Mutating a minibinder against a BrnT family toxin

The target is a BrnT family toxin from Alphaproteobacteria.

Target sequence: MDLDWHPAKSDKNLAERGFGFDCAALVFLGPVLAKVDGRADCGEVRVNALGEIDGVVYHVTYTDREEVRWIISARRADRKERRLWLAFLSNS

Starting binder sequence: RSAKERREEYRKEFIKALQEFAREEKRKLSKFISIRKMMKVFDEGIEFVEKMKEEGRSEEVLKKFKELAEREGTPLSKAMLKVVRVVLAQ

The predicted pose of the binder on its target:
């Protein structure tokens, strides 16, 4: 599956949060805890994924269109999400 | 295109290729000490390939990465070769 994103959104994320979507995409090299966003009333199905890069947990939102995964947003996971991630790893 | 835009494009190709080769061989990628260290090695390798291309040594560097992929046979070495081909075709 190909990966893509809007360069302006990635640049904004880099400026505001210290990492771009090229970094965020690295979560897909390992296991992810993914859940379809029930608020997908904007005409597309969005998925929220938790994944880890070298011990740091990220929250990445994406939509799959045909054979392309589009990264929509990315941030570090909050405390509740990190707890969910640890529980996921314990049950895997 | 800027160096930043090229780096992002090559990273996309690398991540795709790693997942494909790891899936096909039913291997985990988790043998690396660090994903970030792996990506740094990748970025440096691609910069080297770009320099070799600028020097007119594309066939020389391609041969070296073909030999590496044949010798090691790992998802990483195969993914690297695939991206090297993309770089040299630009």
């Amino acid at each position: 599956m190909d990966l893509d994103w809007h360069p302006a959104k990635s640049d904004k994320n880099l400026a505001e949060r210290g990492f771009g979507f090229d970094c965020a995409a690295l979560v897909f090299l390992g296991p992810v805890l993914a859940k379809v966003d029930g608020r997908a009333d904007c005409g597309e199905v969005r998925v929220n994924a938790l994944g880890e890069i070298d011990g740091v947990v990220y929250h990445v939102t994406y939509t799959d269109r045909e054979e392309v995964r589009w990264i929509i947003s990315a941030r570090r996971a909050d405390r509740k999400e990190r707890r969910l991630w640890l529980a996921f790893l314990s049950n895997s | 295109r800027s160096a930043k835009e090229r780096r992002e494009e090559y990273r996309k190709e690398f991540i795709k290729a790693l997942q494909e080769f790891a899936r096909e061989e039913k291997r985990k990628l988790s043998k690396f000490i660090s994903i970030r260290k792996m990506m740094k090695v990748f970025d440096e390798g691609i910069e080297f390939v770009e320099k070799m291309k600028e020097e007119g040594r594309s066939e020389e560097v391609l041969k070296k990465f073909k030999e590496l992929a044949e010798r090691e046979g790992t998802p990483l070495s195969k993914a690297m070769l695939k991206v090297v081909r993309v770089v040299l075709a630009q």

Every structure and every effect on binding described here is a computed prediction, and none is measured.

1. Should the binder carrying both A22P and I35K bind the target worse than the starting design? No, it is predicted to bind better, and it becomes the incumbent, the design on which the next step builds. Binder position 22, in a loop, has no lasting target contact as alanine or proline. In helix 3, I35 rests against target L26 and I53 and forms a backbone hydrogen bond with target D54. Lysine, with its long hydrocarbon stem and polar tip, keeps these contacts and adds a hydrogen bond to the backbone of target E52. Nearby, binder S34 loses its hydrogen bond to target D54, and binder R36 leaves target I53. The new bond may help, but this step cannot separate the two mutations.

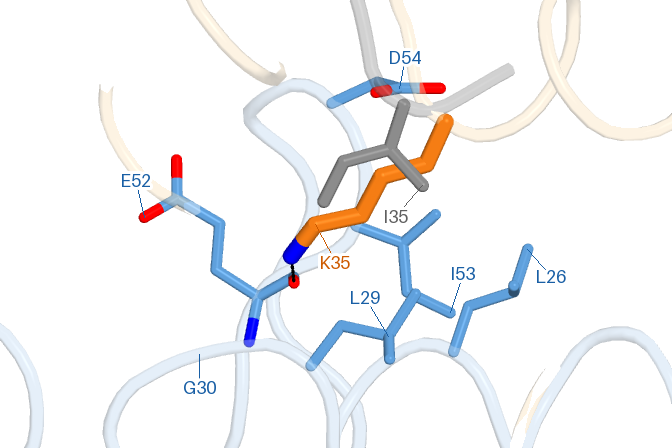
Binder mutation I35K, with the old side chain in gray, the new one in orange, and target L26, L29, G30, E52, I53 and D54 in blue. The close-ups each come from a single predicted structure, whose polar contacts are dashed; some don't hold up in repeat predictions, and the text doesn't count them.

2. What is the effect of K16F on predicted binding? Strongly negative, so the incumbent stays. K16, in binder helix 1, lies against target D2 and forms a salt bridge with it. Phenylalanine still meets D2 and also reaches target M1, but it has no charge to offer the aspartate. The added nonpolar contact appears to be poor compensation for the lost ion pair.

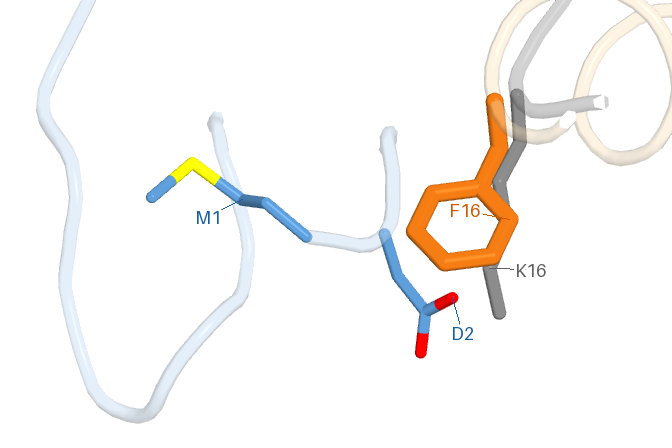
Binder mutation K16F beside target M1 and D2.

3. Where does the K4H variant land relative to the incumbent? Far below it in predicted binding, and it is dropped. K4, near the start of binder helix 1, forms a salt bridge with target D11, which histidine only grazes. Histidine is shorter and mostly uncharged at neutral pH, so it probably lacks both the reach and the charge for this pairing.

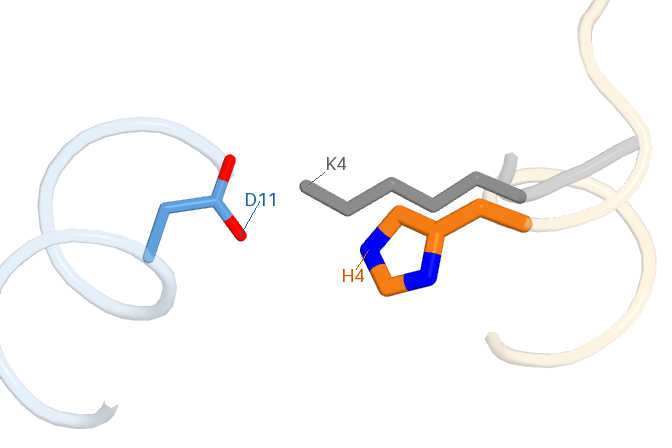
Binder mutation K4H beside target D11.

4. Is the K26W variant predicted to be an improvement on the incumbent? No, it is roughly equal, and the mutation is not carried forward. In binder helix 2, K26 only brushes target L29, whereas tryptophan settles against it. An aromatic ring is a reasonable partner for leucine, but the fuller contact brings no clear benefit in this variant.

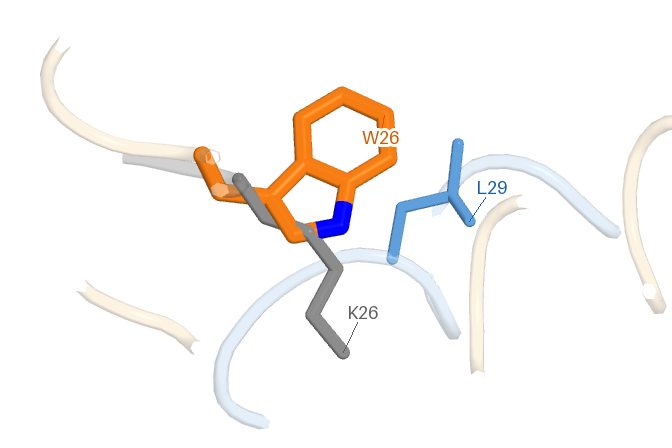
Binder mutation K26W beside target L29.

5. With E8Q and K35A together, does binding to the target drop? Yes, predicted binding drops, and neither mutation is kept. In binder helix 1, glutamine removes the negative charge that E8 holds near target D11, and it leans on target W5. In helix 3, alanine touches target C23 and I53 but gives up lysine's contact with target L26 and its hydrogen bonds to E52 and D54. The binder also shifts on the target, and its R36 loses a backbone hydrogen bond to target D54. Poorer anchoring of helix 3 is a plausible cause, though neither mutation can be blamed alone.

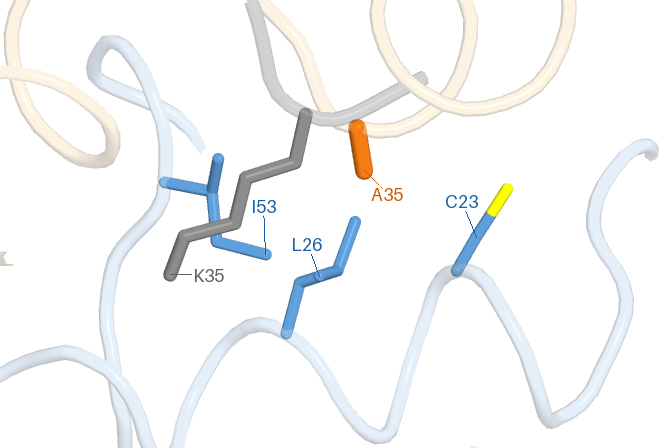
Binder mutation K35A with target C23, L26 and I53, the old binder overlaid on the new pose.

6. Is the K35I variant expected to keep, gain or lose binding? It is expected to lose binding, so K35 stays. Restoring the original isoleucine in binder helix 3 preserves the contacts with target L26 and I53 and the backbone hydrogen bond to target D54, but removes the bond to the backbone of target E52. Because binder P22 remains, this step isolates position 35. Lysine is favored in its own right, probably for that extra hydrogen bond.

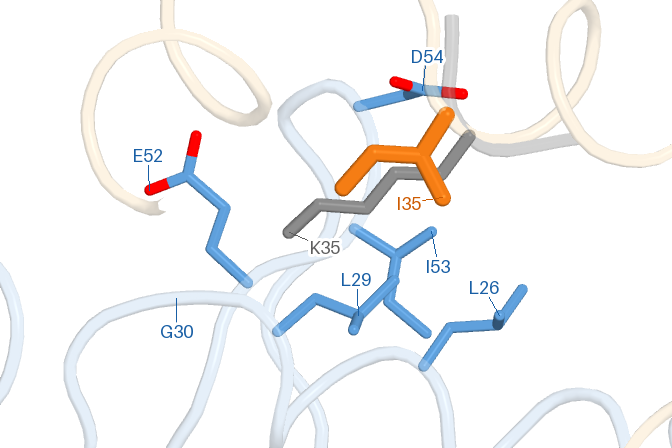
Binder mutation K35I among target L26, L29, G30, E52, I53 and D54.

7. Should the E8F variant bind the target worse than the incumbent? Yes, it is predicted to bind worse, and it is set aside. E8 in binder helix 1 sits near the similarly charged target D11. Phenylalanine removes that pairing and lies against target W5, P7 and D22. Both changes might seem helpful, so the contacts do not readily explain the loss. One possibility is that a nonpolar ring is poorly suited to a site bordered by aspartates.

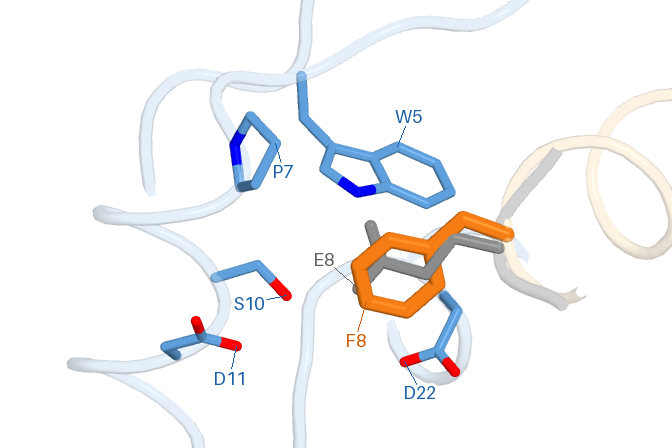
Binder mutation E8F among target W5, P7, S10, D11 and D22.

8. What is the predicted effect of K37E together with A89E on binding? Negative, and the incumbent is unchanged. Binder positions 37, in helix 3, and 89, in helix 5, make no persistent target contact before or after, so the contacts offer no explanation. Both mutations make the binder more negative, which could be unfavorable opposite an acidic surface, but their separate effects are unknown.

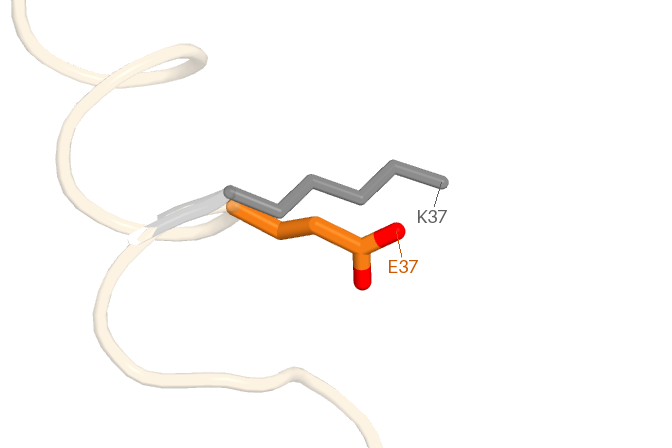
Binder mutation K37E, with no target residue close enough to be drawn.

9. Where does the E8H variant land relative to the incumbent? Far below it, according to the prediction, so binder helix 1 keeps E8. Histidine removes the negative charge near target D11 and makes only glancing contact with target W5, which does not account for so large a loss. Glutamate has now outperformed both phenylalanine and histidine here, suggesting that an apparent charge conflict is not enough reason to replace a residue.

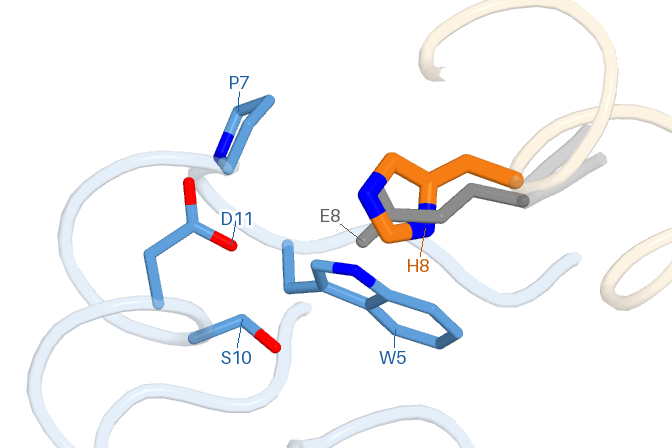
Binder mutation E8H among target W5, P7, S10 and D11.

10. Is the R36D variant predicted to improve on the incumbent? No, it is a large setback and is discarded. R36, in binder helix 3, forms a backbone hydrogen bond with target D54 and a hydrogen bond with target Y58, although it lies near the positive target R76. Aspartate keeps the backbone bond, loses the bond to Y58 and puts a negative charge beside D54. The lost bond and the new repulsion probably both contribute.

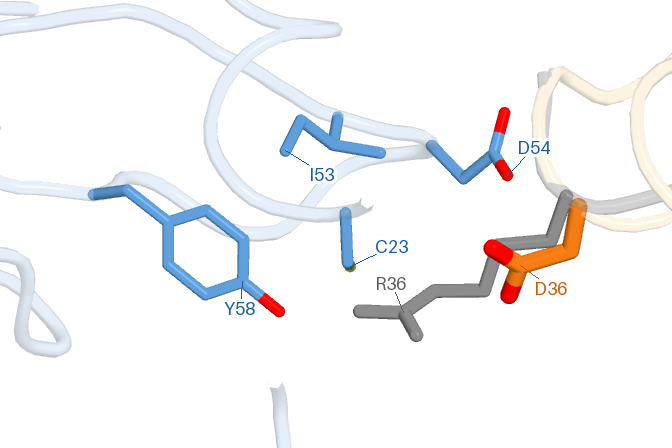
Binder mutation R36D among target C23, I53, D54 and Y58.

11. Does binding to the target drop with M39W? Yes, modelled binding drops steeply, and M39 is retained. This methionine in binder helix 3 nestles against target L26, whereas tryptophan meets target D22 instead. The binder shifts, and its I15 and K35 both lose contact with target L26 while its M38 moves onto that leucine. The rigid ring seems too bulky for a space that flexible methionine fits, disturbing contacts beyond its own position.

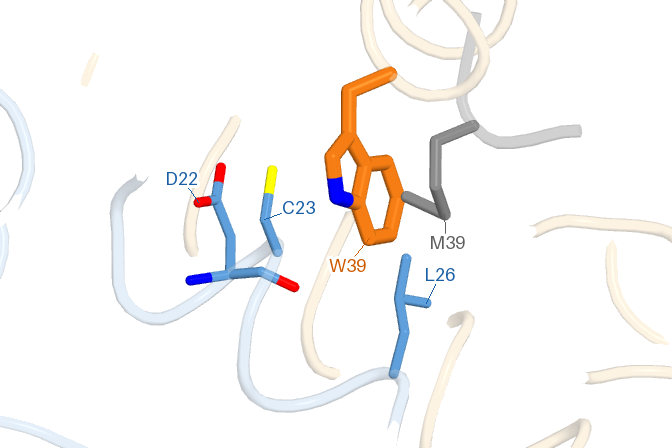
Binder mutation M39W with target D22, C23 and L26.

12. Is the Q19M variant expected to keep, gain or lose binding? It is expected to gain binding, and it becomes the incumbent. Q19, in binder helix 1, only skims target L3, F28 and L29, all hydrophobic residues. Methionine is similar in length but nonpolar, and it sits against F28, which likely explains the gain. Binder E8 and E13 also cease to lie near the like charges of target D11 and D2, respectively, though similar relief occurs in variants that fare worse.

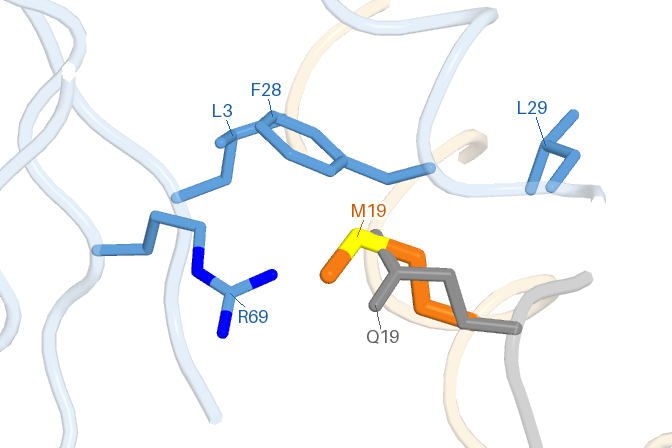
Binder mutation Q19M among target L3, F28, L29 and R69.

13. Should the L18R variant bind worse than the incumbent, which now carries M19? Yes, it is predicted to bind far worse and is rejected. L18, in binder helix 1, makes a hydrophobic contact with target L29. With arginine there, the binder cannot be placed reliably on the target, so its new contacts are unknown. A reasonable inference is that this meeting of two leucines tolerates a charged group badly.

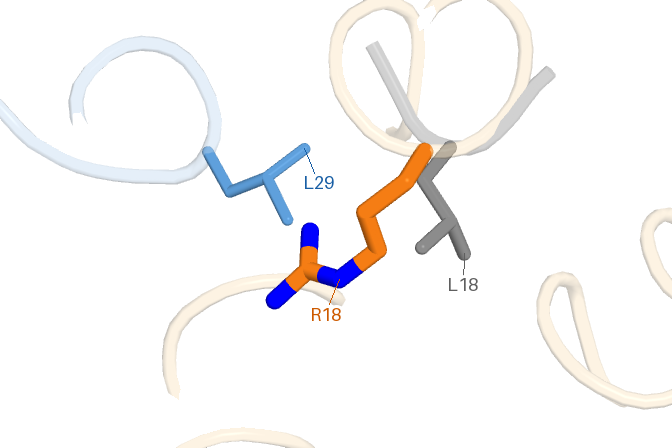
Binder mutation L18R beside target L29, the variant overlaid on the earlier design's pose.

14. What is the effect of E20P on predicted binding? Negative, so E20 stays. This glutamate in binder helix 1 has only marginal contact with target M1, and proline has no consistent contact with the target. So little is lost at the interface that the cause may lie within the binder. Proline lacks a backbone amide hydrogen and could distort the helix next to binder L18 and M19.

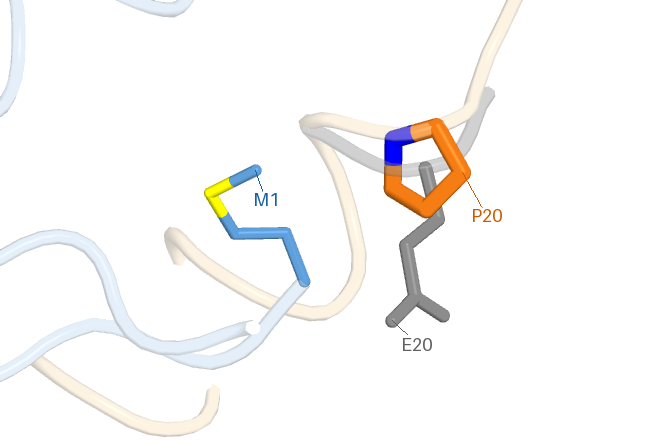
Binder mutation E20P beside target M1.

15. Where does the S30N variant land relative to the incumbent? Above it in predicted binding, so N30 is carried forward. S30, in binder helix 2, does not regularly touch the target, while the somewhat longer asparagine just reaches target D54. A polar amide is compatible with an aspartate neighbor, but so faint a contact does not establish why the design improves.

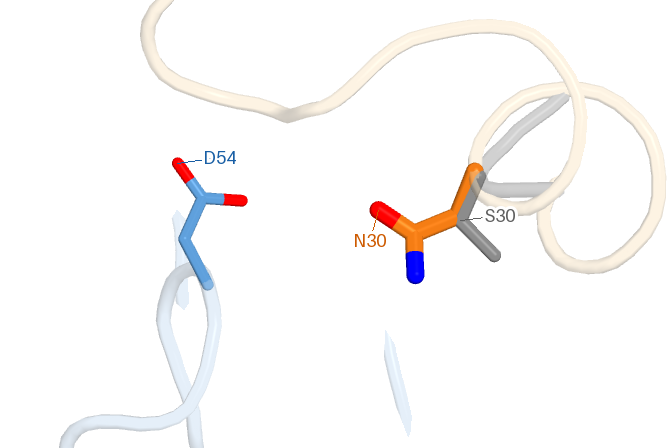
Binder mutation S30N beside target D54.

16. Is the K26F variant predicted to be an improvement on the incumbent? Yes, it is, and the mutation is kept. In the incumbent, K26 of binder helix 2 already lies against target L29, and phenylalanine holds that contact with a wholly nonpolar side chain. Binder K16 also gains contact with target M1, and binder S34 with target D54. Hydrophobicity alone may not explain the gain, since tryptophan is neutral in step 4. The smaller ring may fit better, or the addition of binder M19 and N30 may have changed its surroundings.

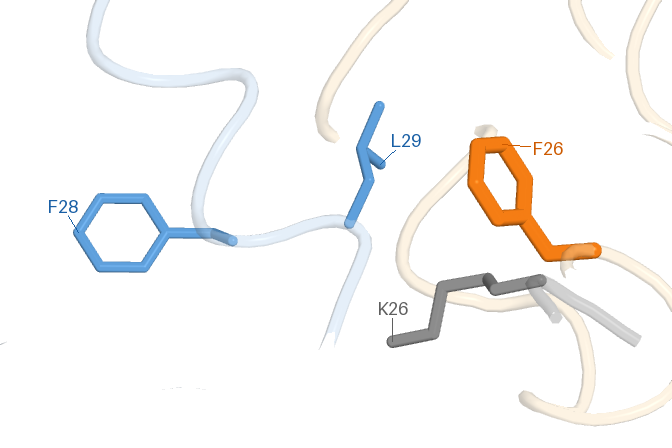
Binder mutation K26F beside target F28 and L29.

The best design overall carries Q19M, A22P, K26F, S30N and I35K. It is predicted to bind far better than the starting design, and its interface is modelled with confidence.

Final binder sequence: RSAKERREEYRKEFIKALMEFPREEFRKLNKFISKRKMMKVFDEGIEFVEKMKEEGRSEEVLKKFKELAEREGTPLSKAMLKVVRVVLAQ

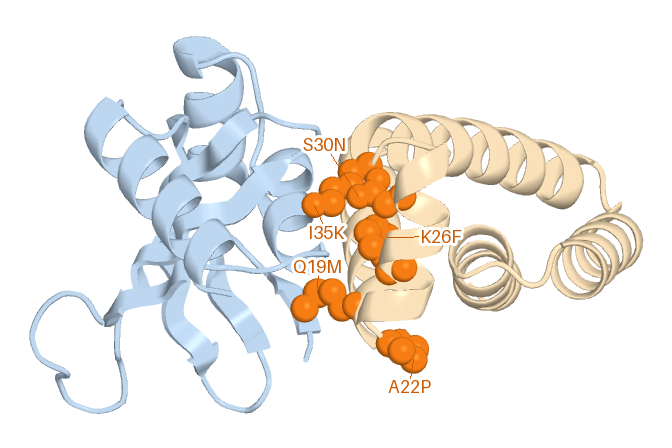
The final complex, with the target in pale blue, the binder in pale orange and the side chains that differ from the start as orange spheres.

The predictions favor a binder that covers this target's hydrophobic patch with nonpolar side chains of moderate size. Binder I15 meets target L3, A25 and L26, binder L18 and F26 share target L29, and binder M19 and M39 rest on target F28 and L26, respectively.

Around that patch, they favor long, positively charged side chains. Binder K4, R11, K12 and K16 form salt bridges with target D11, D22, D4 and D2, respectively, although only K4 and K16 are tested by mutation. In helix 3, binder K35 combines nonpolar contact with hydrogen bonds to target E52 and D54, while binder R36 bonds to target D54 and Y58. Glutamate is preferred at binder position 8, where it ends up hydrogen bonded to target W5, and asparagine is preferred to serine at position 30 for less clear reasons.

The predictions argue against removing the positive charge at binder position 4 or 16, placing an acid at 36, or putting arginine at 18, tryptophan at 39 or proline at 20. Extra negative charge away from the interface may also be best avoided. An added aromatic contact does not guarantee better predicted binding, especially when it costs a salt bridge.